Mutations in a nanobody designed against a Helicobacter DUF7768 domain-containing protein

The starting design is a 112-residue nanobody that sits against a patch of loops and helices on its target, a DUF7768 domain-containing protein from Helicobacter. All structures and binding outcomes here are computer predictions, not measurements.

Target sequence: MEEPKLICYVASPVKNILELENYTPKAWQRVMDMAESGCREVKERGYIPLSPVLLFAKVYCEEKQREEALKDGLALLAKCHCFYEVKSAYKSEGVAKEREVAIDLGLALLN

Starting nanobody: EVQLVESGGGLVQAGGSLRLSCVASGISSSFFFAAWYRQPPGNERDWVATIYGDTTKYADSVKGRFTVSRDNAKNTLYLQMNSLEPEDTATYYCWDLSVEIWGQGTLVTVSS

Structure prediction before any mutation:
């Protein structure tokens, strides 16, 4: 049996993009495109990508379930081996918190 | 086939009101993340309003006059349009995250 690939958590901004662009469908497409691009990069490097953005998009409502989504996302992060942050001009509190937790947990930072 | 079906358009005098409805056909949708667009005659499609969970956002041209909402029990998206102006004349389309196809739209004509 081949060794299982390592799982890499892909962190990308959501709320900052939506708020700056008035929650338009174009803003949502940019959120999804950034998460997909990060996942493709991680996959091409030989890791299993895990994006909470792609995974939670239609399951957690951001307003009422924001704390739950963050908590569950951090639980998933704790199960990952690596951390990858999609580069963007957006400053994201969510991504910054995910990065801090990844460092505290000793995950390999791919960037 | 999956599609969005808009209804409620018509001819109305300036200052009047209309309520548009949108339902998904071929799939069930709660319209958790949904939007309204409009296409004035001879122009490009413009964003009008978004609902995302409990958050609503509006284009400056309709703010204070239009209200987007949903009825979770009926799985229907609404656009309440008040104080209509001739510049609001357009074909109105809904958009929903779970449905990737535009509908035929519903025509709203606002006369002077």

Residues are numbered sequentially along each chain, not by an antibody scheme. In CDR2, the binder's Thr50, Tyr52, Thr55 and Lys57 gather around target Tyr23, while its Asp54 lies near target Glu63. Binder Ala35, Tyr37 and Trp95 meet target Pro25, and framework Trp47 lies against target Asn22 and Thr24. Binder Phe33, Trp95 and Leu97 cover target Trp28, and Phe32 in CDR1 touches target Cys61. Every mutation below is made in the binder.

Trial 1 tests Thr55→Ile in CDR2. The variant is predicted to bind the target better than the starting design. Both side chains rest against target Tyr23, but isoleucine replaces the hydroxyl with a larger hydrocarbon group, which probably suits the aromatic ring better. This becomes the running best.

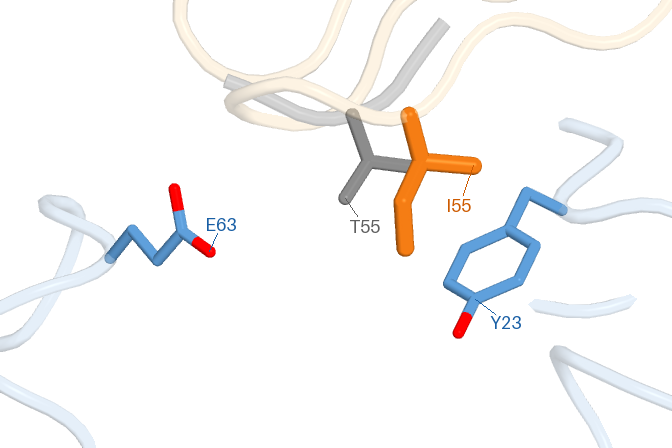
Thr55→Ile beside target Tyr23 and Glu63, with the old side chain in gray, the new one in orange and target residues in blue. These views use one predicted model apiece and draw its polar contacts as dashes; some don't hold up in repeat predictions, and the text doesn't count them.

In trial 2, Asp54→Ser + Lys57→Thr amounts to a predicted upgrade to binding. Serine removes a negative charge from beside target Glu63 and only grazes that residue. Lys57 lies along target Asn22 and Tyr23, whereas the shorter threonine sits against Asn22 and hydrogen-bonds to its backbone. Relief of repulsion and the new bond may both contribute. Both mutations are carried forward.

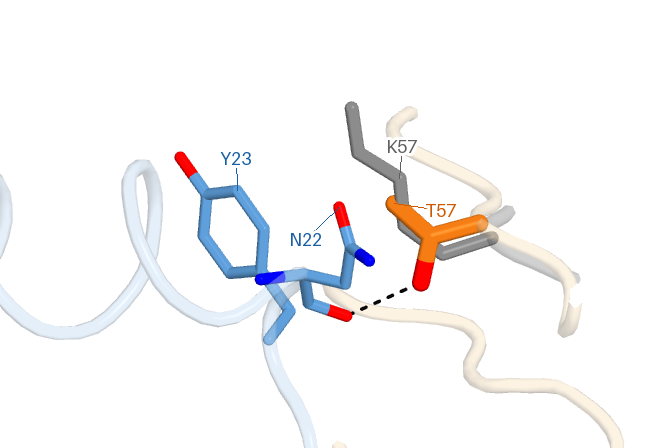
Lys57→Thr with target Asn22 and Tyr23.

Trial 3 alters the binder by Phe32→Ile + Trp95→Val. Its predicted grip is greatly loosened, and no reliable pose emerges. In the running best, Phe32 spans target Cys61, Glu62 and Glu63, and Trp95 in CDR3 meets target Pro25. The smaller, branched replacements may leave gaps at either site. Neither is kept.

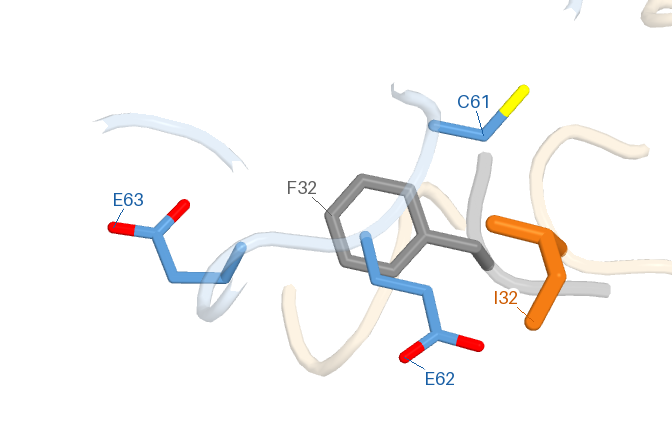
Phe32→Ile with target Cys61, Glu62 and Glu63.

In trial 4, the Thr57→Leu + Trp95→Tyr variant is predicted to be a far worse binder than the running best, and cannot be placed with confidence. Leucine has no hydroxyl to offer the backbone of target Asn22, and tyrosine presents a smaller ring to target Pro25. Either could be responsible, and both are dropped.

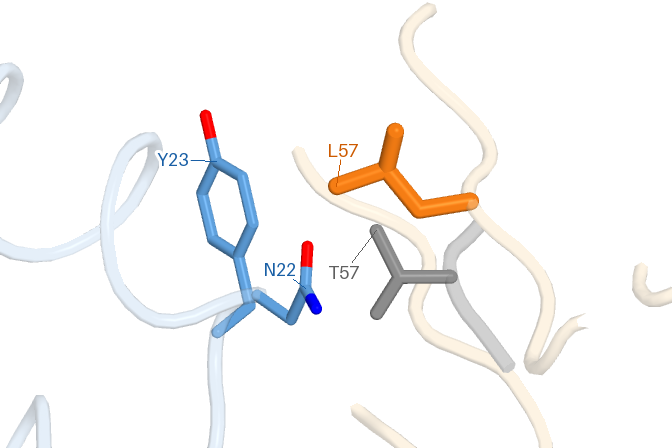
Thr57→Leu with target Asn22 and Tyr23.

Trial 5 introduces Phe32→Glu + Phe33→Lys + Ala35→Val + Leu97→Phe, which together count as a predicted upgrade. The pose shifts. Glu32 keeps contact with target Cys61 and forms a salt bridge with target Lys64. Where Phe33 rests on target Trp28, Lys33 reaches the neighboring loop, pairing with target Glu62 and hydrogen-bonding to the backbone at Ala57 and Tyr60. Val35 stays on target Pro25, and Phe97 retains leucine's contact with target Trp28 but not with Lys58.

Elsewhere, binder Tyr52 gains contact with Trp28 and a hydrogen bond to Glu62, and binder Trp47 meets Pro25 as Trp95 leaves it. Matching the loop's charges while keeping Trp28 covered plausibly explains the gain, though this trial isolates no single mutation. All four enter the running best.

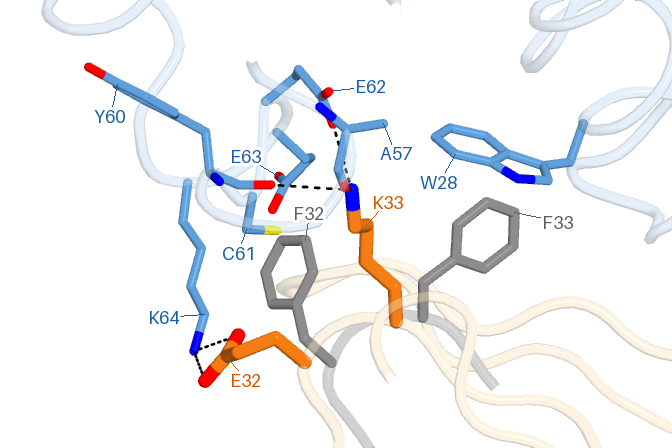
Phe33→Lys + Phe32→Glu with target Trp28, Ala57 and Tyr60 through Lys64.

Trial 6 changes CDR2 by Gly53→Ala + Thr57→Lys, and the modelled grip is much weakened. Gly53 only skims the target loop, whereas alanine presses on target Glu63. Lys57 still touches target Asn22 and Tyr23 but lacks threonine's backbone bond. Binder Ser54 also loses its backbone hydrogen bond to Glu63, and binder Lys33 its bond to target Ala57. The added methyl may crowd the loop, but its effect cannot be separated from the lysine's. The variant is set aside.

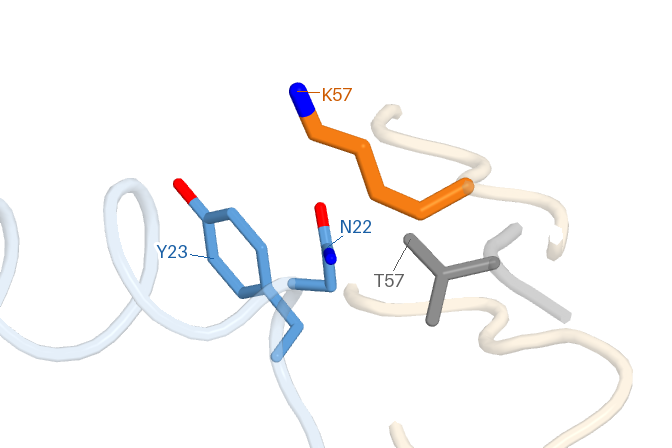
Thr57→Lys with target Asn22 and Tyr23.

In trial 7, the Glu32→Phe + Lys33→Phe + Ile55→Thr + Thr57→Lys variant, which restores four starting residues, is expected to bind far worse than the running best. The pose shifts, and the salt bridges to target Lys64 and Glu62 vanish as Phe33 turns toward target Leu18, Tyr23 and Trp28. Thr55 makes no consistent contact, and binder Tyr52 loses Trp28 and Glu62. A new salt bridge from Lys57 to target Glu19 apparently cannot compensate. None of the reversions is kept.

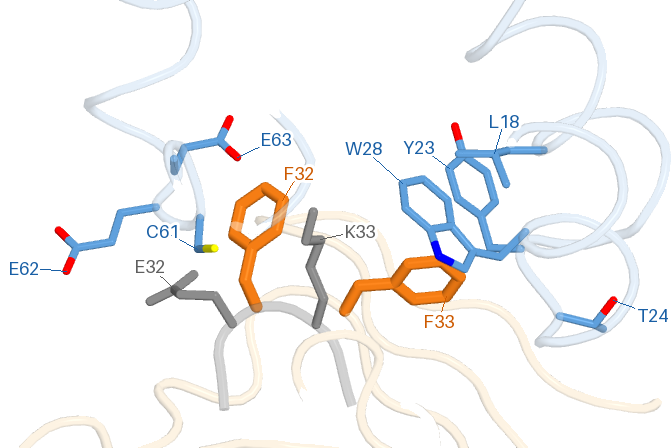
Lys33→Phe + Glu32→Phe with target Leu18, Tyr23, Trp28 and Cys61 through Glu63.

In trial 8, Lys33→Gln + Tyr52→Leu registers as a large predicted downgrade, with no dependable pose. Glutamine can donate hydrogen bonds but has no charge to pair with target Glu62. Leucine lacks both the ring that Tyr52 sets against target Leu18, Tyr23 and Trp28 and the hydroxyl available to Glu62. Both mutations are discarded.

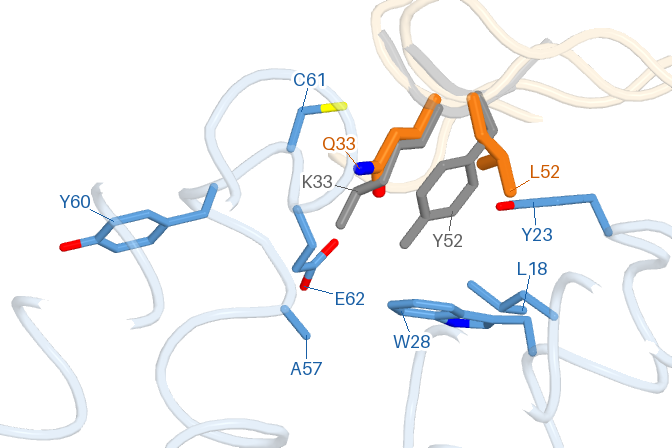
Tyr52→Leu + Lys33→Gln laid onto the earlier design's pose, with target residues including Tyr23, Trp28 and Glu62.

Trial 9 modifies the binder by Tyr52→Ile + Ser54→Thr + Phe97→Ile + Glu100→Ser. Its computed grip slackens sharply, and its placement is uncertain. The set removes both aromatic rings touching target Trp28, adds a methyl where Ser54 hydrogen-bonds to target Glu63, and removes the charge that pairs Glu100 with target Lys58. The cost cannot be apportioned, and the running best stands.

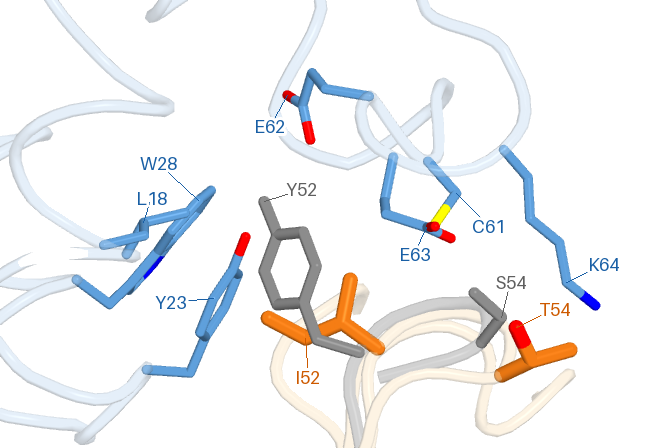
Tyr52→Ile + Ser54→Thr laid onto the earlier design's pose, with target residues including Tyr23, Trp28 and Glu63.

In trial 10, the Val35→Ser variant is predicted to be a worse binder than the running best. Serine still touches target Pro25, but a small polar side chain is probably a poorer partner for the nonpolar ring. Binder Trp95 and Phe97 move onto Pro25, Trp47 leaves it, and Glu100 loses its salt bridge with target Lys58. Valine is retained.

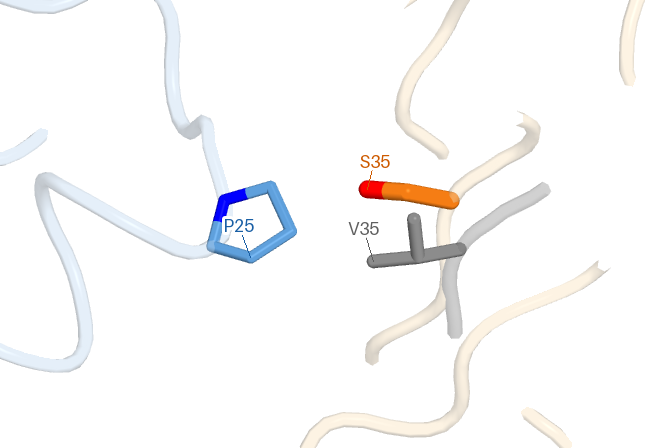
Val35→Ser with target Pro25.

Trial 11 brings Glu32→Trp + Lys33→Val, a steep downgrade in predicted binding that leaves the pose unresolved. Neither replacement can form a salt bridge with target Lys64 or Glu62, and valine offers no donor to the target's backbone at Ala57 and Tyr60. Hydrophobic bulk seems a poor substitute here, and the pair is not adopted.

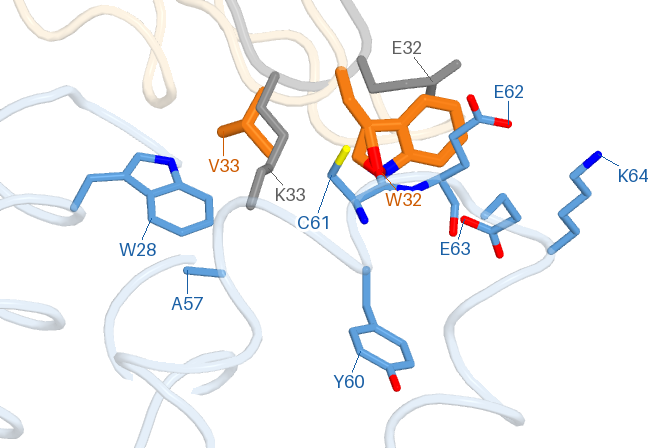
Glu32→Trp + Lys33→Val with target Trp28, Ala57 and Tyr60 through Lys64.

Trial 12 alters CDR2 by Gly53→Leu + Thr57→Phe. The predicted hold on the target is greatly loosened, and no trustworthy pose is found. Leucine adds bulk where glycine just brushes target Cys61, Glu63 and Lys64, while phenylalanine cannot make threonine's bond to the backbone of target Asn22. Crowding at either site is plausible, and neither mutation is kept.

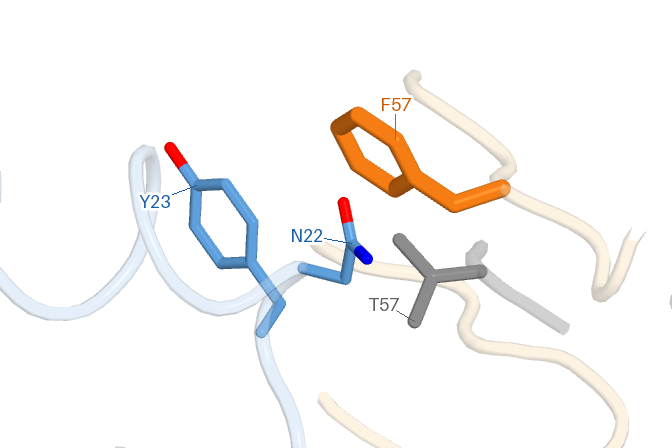
Thr57→Phe with target Asn22 and Tyr23.

In trial 13, the Lys33→Phe + Ile55→Thr + Thr57→Arg + Phe97→Lys variant is modelled as a far poorer binder than the running best, without a settled pose. It gives up the charge facing target Glu62 and replaces both Ile55 and Thr57 beside target Tyr23. It also puts a positive charge where Phe97 covers target Trp28, possibly within range of target Lys58. Any of these could hurt, and all are dropped.

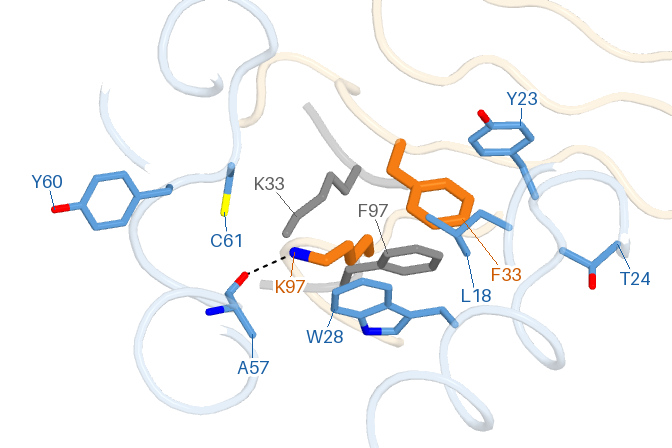
Lys33→Phe + Phe97→Lys with target residues including Tyr23, Trp28, Ala57 and Cys61.

In trial 14, Ser98→Gly in CDR3 is roughly neutral for predicted binding. Serine rests against target Lys58, while glycine scarcely reaches it, suggesting that this contact contributes little. The running best keeps serine.

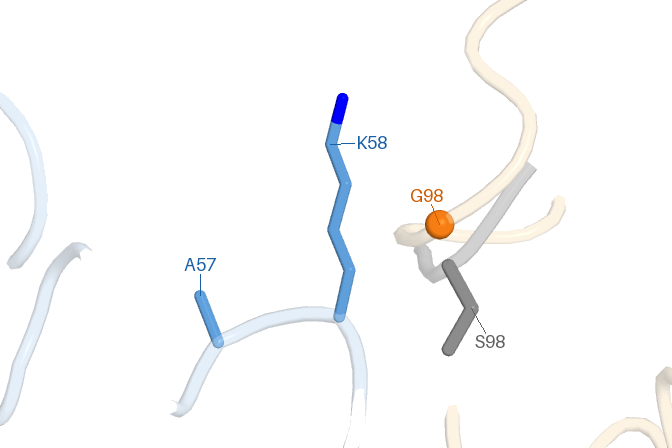
Ser98→Gly with target Ala57 and Lys58.

Trial 15 changes the binder by Thr50→Ile + Thr57→Pro + Phe97→Leu + Glu100→Asp. Its expected grip is much loosened, and it cannot be positioned reliably. The threonines hydrogen-bond to the backbone of target Tyr23 and Asn22, respectively, and neither replacement has a hydroxyl. Leucine also removes a ring from target Trp28, and aspartate shortens the reach to target Lys58. No single cause can be assigned, and the set is discarded.

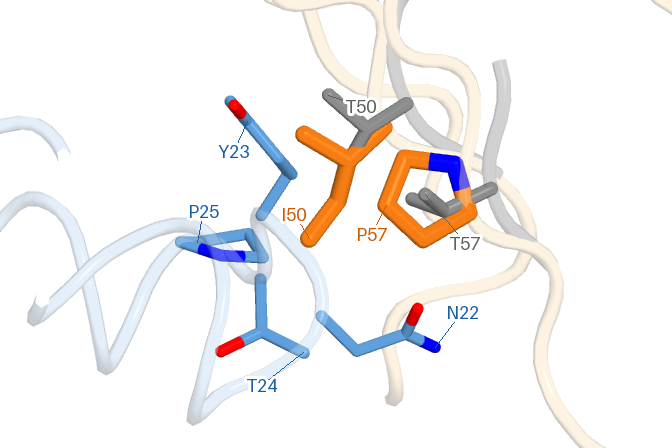
Thr50→Ile + Thr57→Pro laid onto the earlier design's pose, with target Asn22 through Pro25.

In trial 16, the Tyr52→Glu variant is predicted to bind far worse than the running best and yields no credible pose. This lone mutation removes the ring lying against target Leu18, Tyr23 and Trp28 and places a negative charge near target Glu62 and Glu63. Both effects probably matter, and lost ring contact would also fit the leucine and isoleucine variants. Tyrosine stays.

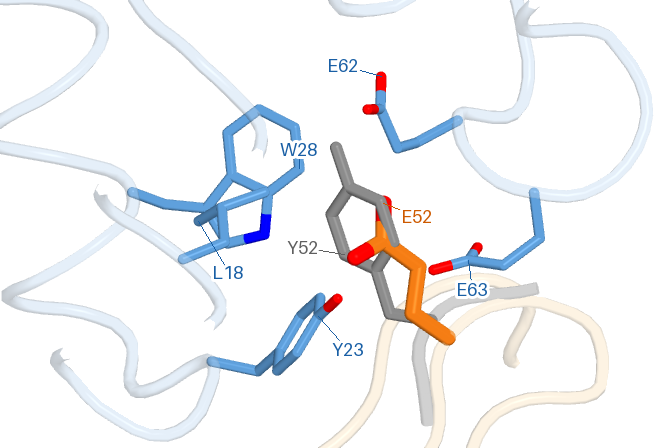
Tyr52→Glu with target Leu18, Tyr23, Trp28, Glu62 and Glu63.

In trial 17, Lys33→Phe + Ser98→Asp is a large downgrade to computed binding, with the pose left in doubt. Aspartate could in principle pair with target Lys58, but phenylalanine forfeits lysine's polar bonds to the target loop. Since position 98 tolerates glycine, position 33 is the likelier cause, although aspartate is untested alone. Neither is carried forward.

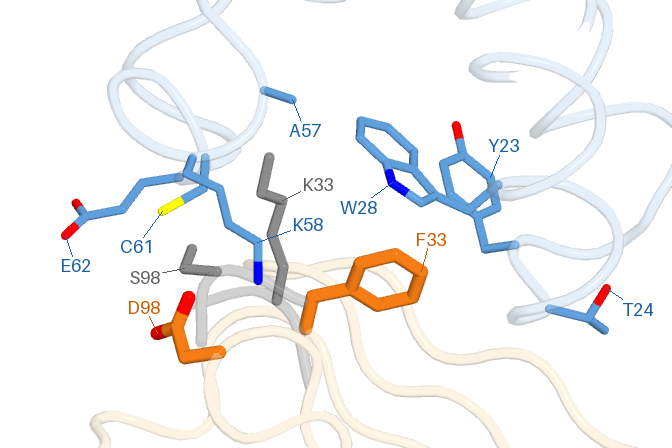
Lys33→Phe + Ser98→Asp with target residues including Trp28, Lys58, Cys61 and Glu62.

Trial 18 alters the binder by Lys33→Tyr. Its predicted grip is severely weakened, and no convincing pose remains. Tyrosine's hydroxyl apparently cannot stand in for a flexible, charged side chain that engages target Glu62 and the backbone at Ala57 and Tyr60. This isolated change agrees with every other replacement of Lys33, and lysine is retained.

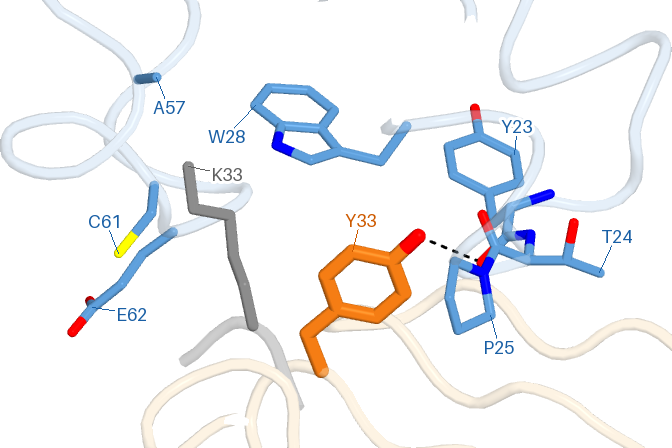
Lys33→Tyr with target residues including Trp28, Ala57, Cys61 and Glu62.

The overall best is the design from trial 5, carrying Phe32→Glu + Phe33→Lys + Ala35→Val + Asp54→Ser + Thr55→Ile + Lys57→Thr + Leu97→Phe. It is predicted to bind far better than the start, with a confidently modelled interface, although framework Arg70 sits near the like-charged target Lys64.

Final nanobody: EVQLVESGGGLVQAGGSLRLSCVASGISSSFEKAVWYRQPPGNERDWVATIYGSITTYADSVKGRFTVSRDNAKNTLYLQMNSLEPEDTATYYCWDFSVEIWGQGTLVTVSS

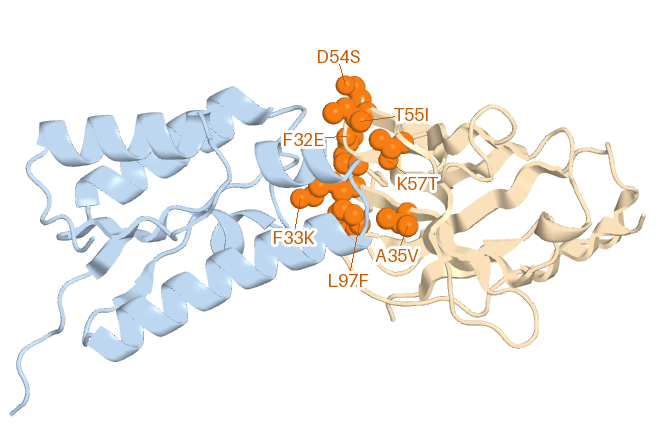
The final complex, with the target in pale blue, the binder in pale orange and side chains that differ from the start as orange spheres.

For this target, the predictions favor a binder that covers the hydrophobic patch and complements the charged loop beside it. Single mutations support binder Tyr52 between these regions, Lys33 against target Glu62 and the nearby backbone, and nonpolar Val35 and Ile55 on target Pro25 and Tyr23. Combined mutations suggest, less firmly, acidic residues at binder positions 32 and 100 for target Lys64 and Lys58, an aromatic ring at 97 for target Trp28, and threonines at 50 and 57 for the target backbone. They also favor keeping Trp95, along with Gly53 and a small, neutral Ser54 beside target Glu63, while position 98 can lose its side chain at little cost. In this pose, the predictions disfavor an uncharged residue at 33, loss of the ring at 52, a small polar residue at 35, bulk at 53 or 57, and negative charge facing target Glu62 and Glu63.